Side-chain substitutions in a minibinder against a PAAT family substrate-binding protein

The target is an amino acid ABC transporter substrate-binding protein of the PAAT family, from Acetobacteraceae.

Target sequence: MVANFEMNAARAQIQPPGHTPPAAATRPPAAAPPAQAQPPAQPPARNPAEPALSPPPPDRLALIRSRGELAVCIWPDYFAVSYRNPRNSELEGLDIDMARALANRLLVQLRFVETNFAEFMDRLEAGACDIAMMGVGILPARQQRVAFSKPYMTSSIYAVTTRESNRVTRWEDVDTVGTVVAVAAGTLAEPLMRRSLKQAEVMVVRAPRTRESEVQAGRADVFISDFAYTRRMLLMHEWARVIEAPDRFGETLYGYAVPRGDAPWLAEVNSFLTVAKADGTLARAGARHGLGSILVY

Starting binder sequence: MSEPEKLKKEFDEVKKEIQEKYGDDLTEEQIFEYLRLVQEFSYLHAFYKNEDEETKKEDLKNMKKTLKELKKLLKEIKEQVKKKK

Computed backbone of the complex, before any changes:
């Protein structure tokens, strides 16, 4: 299972297509890529009697500019981040906006490559896309295969209880004698809560049972969740009350993933992020998709 | 065709019908439910072949459940549209 918070499904403040600002006019196609140059631009072949030397370092930025196109891996089923709107079949989301901004900065066309969390690193390694912009959590196992930009988004830990609860009304009440804290099996919340709670009891909840049903039934006093699941609970359940954990407790940071060993390309992506964080590009994308509170500057 | 691929084909047919025939008829709550189901199915299908047999059995069960929920959503949308004429 991908460790990007419990599926990252948030009911961000989705506006119906009719209330979305008009999409920018479709850019005219970039000038046709340069006619393929005659082979004389090839690097000189080495003397045939010598063994081939190590290949040159990757230079994806040069490839992107030569091709006139930025290839961005996305998971098109990732609500608020990179998803296909069922009303008009258009891709929308924070990282769709950011991908457009990056392509515009590079003065190239944008192409999306649809993938998923099981395959995106294979695609990056194969060169099928230049960058993954699909809300990718920065995890040690992933860092062994791909390089990450500076973080741009995060997820915090939330406690969800009932509006009628007298036992849990603020975060400090969670770890008290007699309190039962529900966590979903297989999520990062389980080891985090076992390590962090000193007085409260941890209840591990497994499918088909749900954390919300255990709290609603009174078998648990509170459950632990991430941003996306918590917003869903507020939208679906009038009884739900949300308590935010203290700063950076249980936090997962998100970055853009690129092939390893390409320092110039990684530096360009980080430069883009620095500018986008400073000039309001990231903030506007976050506000548009209901993700403003979890951006990292 | 393997069972997860057969389920994906069926899921995609329902998804396509909702999107192409009823996209303008969706309420905000129905859009949220549609997106939740699509995300869940897509995740399970993407990881299916790389899991052990116990997890594969559970993933298949959850894919079938998610497909049933999407079919239920489509039925609700169709009934809603008929009542509006």
């Amino acid at each position: 299972m991908v460790a990007n918070f419990e599926m990252n499904a948030a009911r961000a403040q989705i506006q119906p297509p009719g209330h979305t600002p008009p999409a920018a006019a479709t850019r005219p196609p970039a000038a046709a890529p340069p006619a393929q140059a005659q082979p004389p631009a090839q690097p000189p072949a080495r003397n045939p009697a010598e063994p081939a030397l190590s290949p040159p370092p990757p230079d994806r930025l040069a490839l992107i500019r030569s091709r006139g196109e930025l290839a961005v891996c996305i998971w098109p089923d990732y609500f608020a981040v990179s998803y296909r709107n069922p009303r008009n079949s258009e891709l929308e989301g924070l990282d769709i906006d950011m991908a457009r901004a990056l392509a515009n900065r590079l003065l190239v066309q944008l192409r999306f490559v649809e993938t998923n969390f099981a395959e995106f690193m294979d695609r990056l390694e194969a060169g099928a896309c230049d960058i993954a912009m699909m809300g990718v959590g920065i995890l040690p196992a992933r860092q062994q295969r791909v390089a990450f930009s500076k973080p741009y988004m995060t997820s915090s830990i939330y406690a969800v209880t009932t509006r009628e609860s007298n036992r849990v009304t603020r975060w400090e009440d969670v770890d008290t004698v007699g309190t039962v804290v529900a966590v979903a099996a297989g999520t990062l919340a389980e080891p985090l809560m076992r390590r962090s709670l000193k007085q409260a009891e941890v209840m591990v909840v497994r499918a088909p049972r749900t954390r919300e049903s255990e709290v609603q039934a009174g078998r648990a006093d509170v459950f632990i969740s991430d941003f996306a699941y918590t917003r869903r609970m507020l939208l679906m359940h009038e009884w739900a009350r949300v308590i935010e954990a203290p700063d950076r407790f249980g936090e997962t940071l998100y970055g853009y993933a690129v092939p390893r060993g390409d320092a110039p390309w990684l530096a360009e992506v980080n430069s883009f992020l620095t500018v986008a964080k400073a000039d309001g590009t990231l903030a506007r994308a976050g506000a548009r998709h209901g993700l403003g509170s979890i951006l990292v500057y | 065709m393997s069972e997860p691929e057969k389920l994906k084909k069926e899921f995609d047919e329902v998804k396509k019908e909702i999107q192409e025939k009823y996209g303008d008829d969706l309420t905000e709550e129905q859009i949220f439910e549609y997106l939740r189901l699509v995300q869940e199915f897509s995740y399970l299908h993407a990881f299916y072949k790389n899991e052990d047999e116990e997890t594969k059995k559970e993933d298949l069960k959850n894919m079938k459940k998610t497909l049933k929920e999407l079919k239920k959503l489509l039925k609700e949308i169709k009934e809603q549209v008929k009542k509006k004429k």

All structures here are computed models, so every effect on binding is a prediction rather than a measurement.

The first step makes the substitution Q19A in the binder's first helix, and predicted affinity falls sharply. Q19 rests against target P86 in the starting design, whereas the alanine variant cannot be placed on the target with confidence. Shortening the side chain may remove support that this interface needs, although without a dependable model that remains an inference.

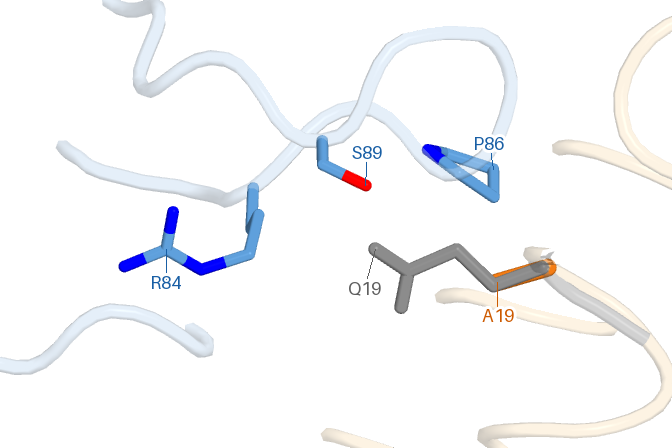
Binder substitution Q19A, laid onto the earlier pose near target R84, P86 and S89, with the old side chain in gray, the new one in orange and target residues in blue. The close-ups each come from a single predicted structure, whose polar contacts are dashed; a bond that most other predictions lack is treated as absent in the text.

The starting design remains the incumbent, the best design so far. With F32W, in its second helix, it is predicted to bind worse. The phenylalanine only grazes target R232, and the tryptophan variant has no reliable bound arrangement. The larger indole ring may be hard to accommodate, but so slight an original contact does little to explain the loss.

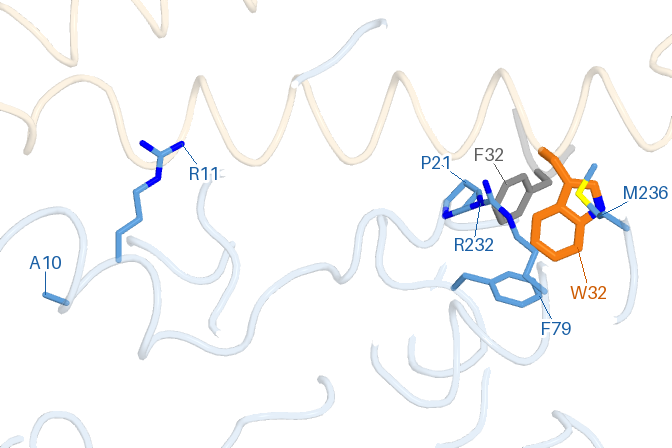
Binder substitution F32W, with target F79, R232 and M236 among the residues drawn.

G23Y, in the first helix, is predicted to diminish binding greatly. Binder G23 lies just within reach of target P86 and R87, and with tyrosine there the model finds no convincing placement. Glycine allows close approach and unusual backbone angles, so a bulky ring could either crowd the target loop or strain the binder. The glycine stays.

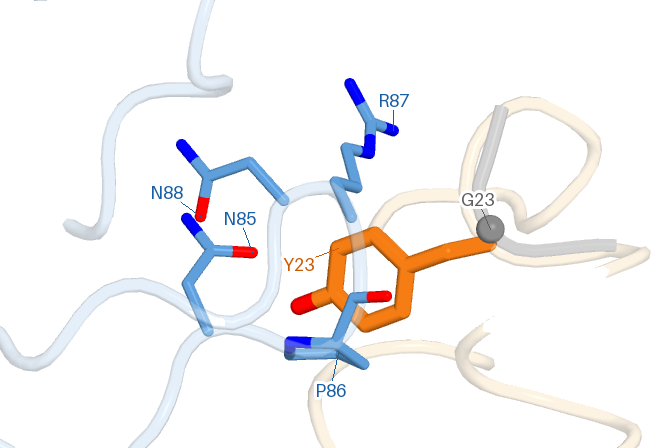
Binder substitution G23Y, laid onto the earlier pose beside target N85, P86, R87 and N88.

The next step, S42F in the second helix, gives a variant predicted to bind far worse. Binder S42 fits against target W75 and D77 and hydrogen bonds to both. Phenylalanine has no hydroxyl to make those bonds and needs much more room, which probably explains why the modeled complex becomes uncertain. The incumbent keeps its serine.

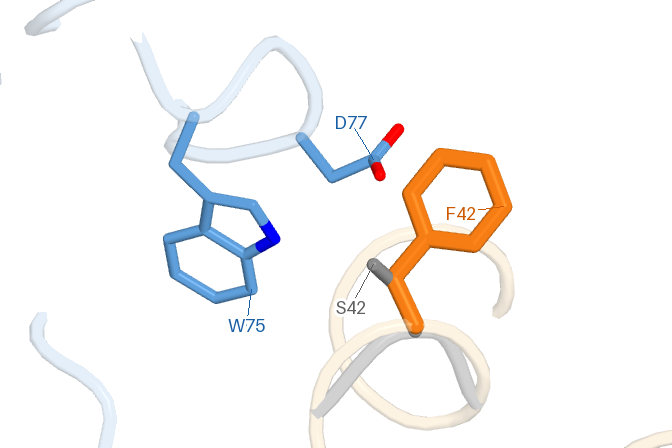
Binder substitution S42F, laid onto the earlier pose with target W75 and D77.

Predicted affinity falls steeply with I31K, nearer the start of the same helix. Binder I31 lies against target R87, and the lysine variant yields no trustworthy complex. An arginine offers nonpolar surface along its side chain as well as a positive tip. Lysine plausibly suits that surface less well than isoleucine, while bringing a like charge close to the tip.

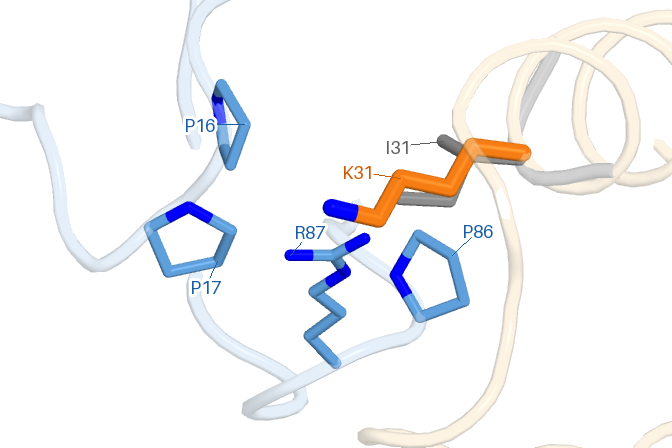
Binder substitution I31K, laid onto the earlier pose, with target P86 and R87 among the residues drawn.

At the same position, I31F is predicted to boost binding. The binder shifts on the target, and where isoleucine met only R87, the phenylalanine spreads across target N85, P86 and R87. A flat aromatic ring is well suited to lying against proline and arginine, and the broader coverage is a likely source of the gain. This variant becomes the incumbent.

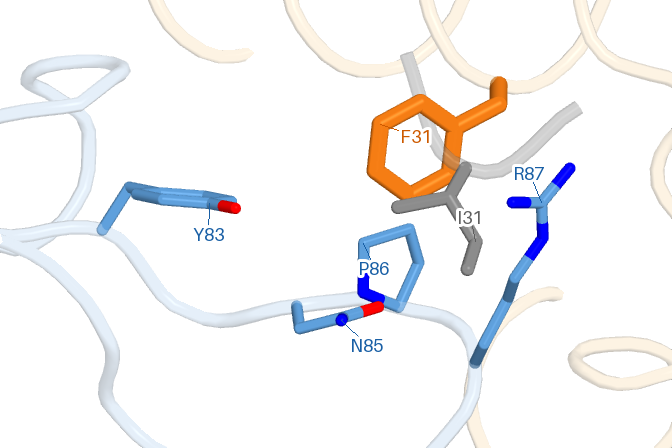
Binder substitution I31F beside target Y83, N85, P86 and R87.

Adding N50Y, at the far end of the second helix, produces a design predicted to bind better. The asparagine only brushes target P16, P17 and A118, while the tyrosine settles onto A118. The binder moves again, bringing its Y43 against target M7 and its K49 into a salt bridge with target E119. The benefit may come from both the ring's packing and these neighboring contacts. Y50 joins F31 in the incumbent.

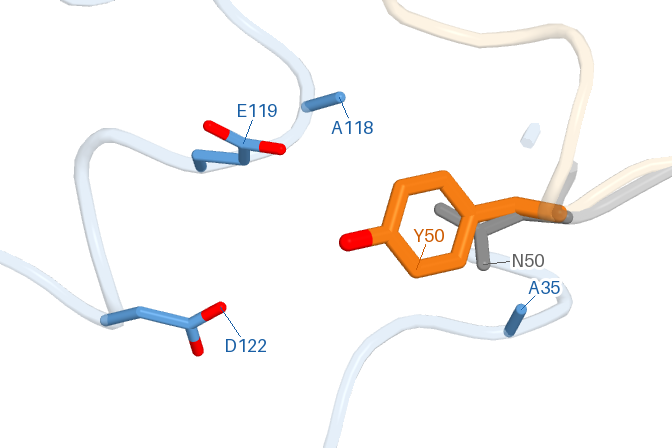
Binder substitution N50Y near target A118, E119 and D122, with the old binder laid onto the new pose.

F32A follows, and predicted affinity falls a long way. In the current incumbent, binder F32 nestles against target F79, R232 and L235, but alanine keeps no lasting contact. The binder is repositioned, and its T27 loses a backbone hydrogen bond to target R87. Since tryptophan also fared worse, albeit in the starting design, phenylalanine appears to be about the right size, and it is retained.

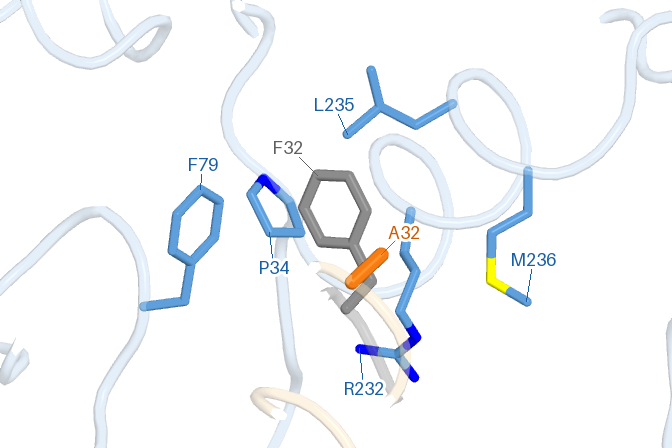
Binder substitution F32A with target F79, R232, L235 and M236.

With E40D, also in the second helix, predicted affinity is essentially unchanged. Neither acidic side chain holds a persistent contact with the target in this comparison. The complex does rearrange: binder Y43 gives up target W75 and meets H19, binder Y50 and E51 form a backbone hydrogen bond and a salt bridge, respectively, with target R27, and binder R36 moves away from the like charge of target R232. A different set of contacts need not be a better one, and the incumbent keeps E40.

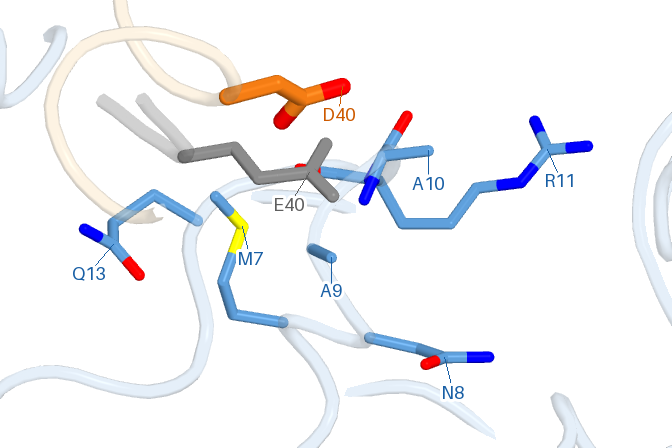
Binder substitution E40D near target M7, N8, A9, A10, R11 and Q13.

F31T is predicted to diminish binding severely. The ring covering target N85, P86 and R87 gives way to a short, partly polar side chain, and the variant has no well-defined position on the target. Together with the lysine result, this suggests that binder position 31 needs a substantial nonpolar surface. F31 stays.

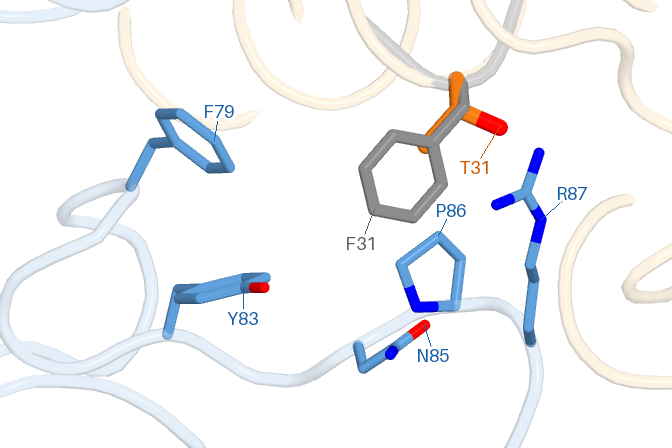
Binder substitution F31T, laid onto the earlier pose near target Y83, N85, P86 and R87.

The next step combines Q19A with R36F, and predicted affinity rises. Binder R36, in the second helix, sits near target R232, a pairing of positive charges. Phenylalanine removes that opposition and lies against target F79, R232 and M236. Binder A19 still touches target P86 but lacks the hydrogen bond that glutamine makes to target S89 in the incumbent. Elsewhere, binder Y50 gains contact with target E119, binder T27 and E28 lose their backbone hydrogen bond and salt bridge to target R87, and binder F32 parts from target R232.

Exchanging a likely repulsion for aromatic packing is an attractive explanation, but R36F is not tested alone and cannot be given sole credit. Q19A, so costly in the starting design, is at least tolerated in this company, perhaps because the interface now has more support elsewhere. Both substitutions pass into the incumbent.

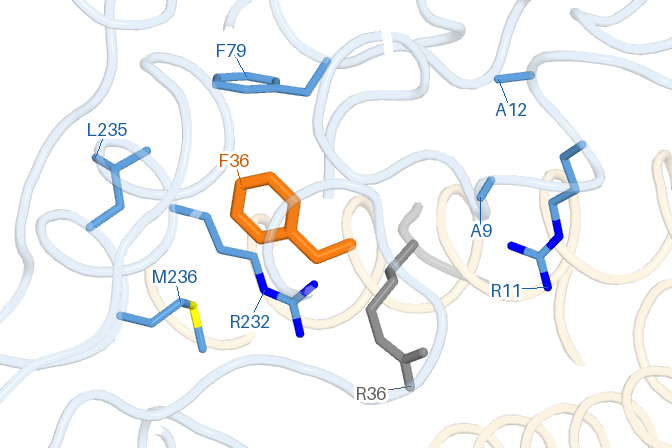
Binder substitution R36F, with target F79, R232, L235 and M236 among the residues drawn.

F36A paired with N62D is predicted to bind worse. Alanine at binder position 36 merely skims target R232, giving up the ring's contacts with F79 and M236. In the third helix, binder N62 has only a faint contact with target A207, and aspartate has no stable one. The lost aromatic packing seems the likelier cause, though the two effects cannot be separated. Neither substitution is kept.

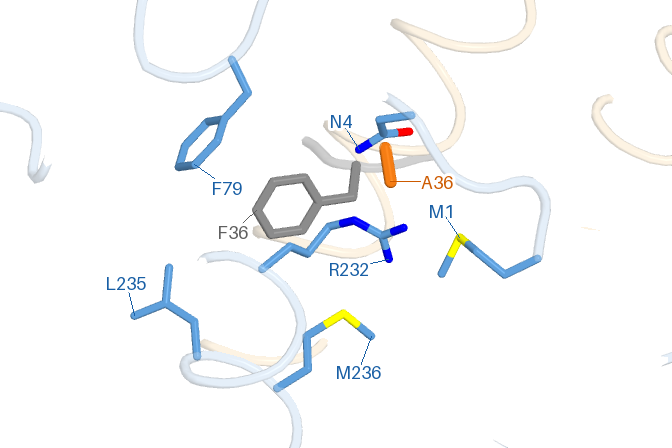
Binder substitution F36A with target F79, R232, L235 and M236.

Two acidic residues become leucines in D24L and E29L, and predicted affinity falls markedly. Binder position 24, in the first helix, remains at the fringe of target R87. In the second helix, L29 turns a glancing contact with target M236 into real packing. However, the binder shifts, and its Y43, K49 and Y50 lose their respective contacts with target R11, E119 and I14. A local hydrophobic gain seems to be outweighed by losses at the other end of the helix, though it is unclear which leucine is responsible. The incumbent stands.

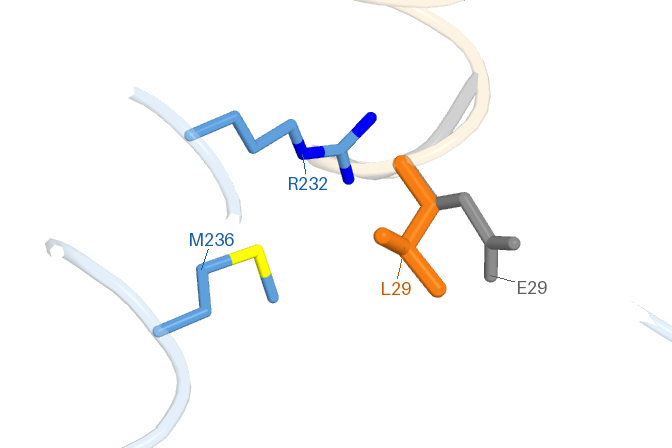
Binder substitution E29L near target R232 and M236, with the old binder laid onto the new pose.

The combination of L26F and F31V is predicted to bind much worse. In the loop between the binder's first two helices, F26 preserves leucine's contact with target P86 and its backbone hydrogen bond to R87. Binder V31 still meets P86 and R87 but no longer reaches N85. The binder also moves, separating its A19 from target P86, its F36 from M236 and its Y43 from R11. A cost from shrinking residue 31 would agree with the earlier steps, but the larger residue 26 may contribute too. Both substitutions are dropped.

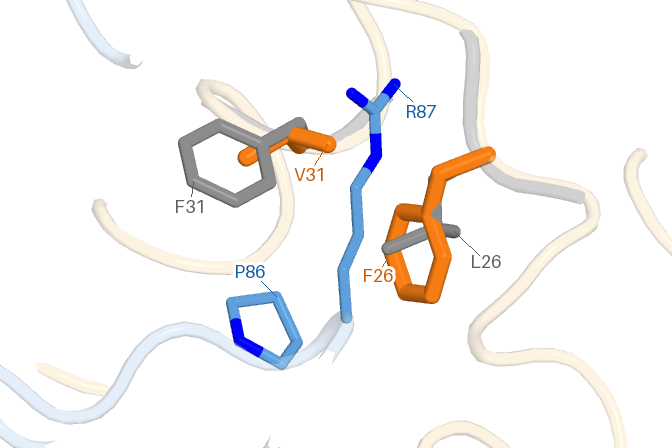
Binder substitutions F31V and L26F beside target P86 and R87, with the old binder laid onto the new pose.

The best design overall carries Q19A, I31F, R36F and N50Y. It is predicted to bind far better than the starting design, and its interface is modeled with confidence.

Final binder sequence: MSEPEKLKKEFDEVKKEIAEKYGDDLTEEQFFEYLFLVQEFSYLHAFYKYEDEETKKEDLKNMKKTLKELKKLLKEIKEQVKKKK

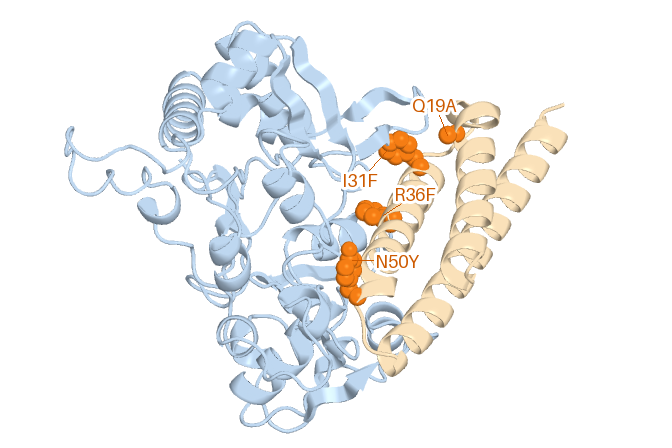
The whole final complex, with the target in pale blue, the binder in pale orange and the side chains that differ from the start as orange spheres.

For this target, the predictions favor a binder whose second helix carries aromatic side chains at several separate patches. Phenylalanine at binder position 31 covers target N85, P86 and R87, with binder A19, L26, Y34 and L35 also gathered around P86. Phenylalanines at 32 and 36 share the surface formed by target F79, R232, L235 and M236. At the other end, tyrosine at 50 lies on target I14, A118 and E119 and hydrogen bonds to E119. The single substitutions give the most direct support for the rings at 31, 32 and 50.

Between these patches, the models favor a small hydrogen-bonding residue, serine, at binder position 42 against target W75 and D77. Binder Y43 and F47 add packing around target R11, and salt bridges join binder K15 to target D77, K49 to E119, and E51 and D59 to R11, although none of these binder residues is tested by substitution.

The predictions disfavor bulky rings at binder positions 23 and 42, a short or positively charged side chain at 31, alanine or tryptophan at 32, and probably a positive charge facing target R232. Trimming Q19 is tolerated only in the context of the other retained substitutions. Added hydrophobic surface appears to help where it fits the target while leaving the rest of the helix in contact.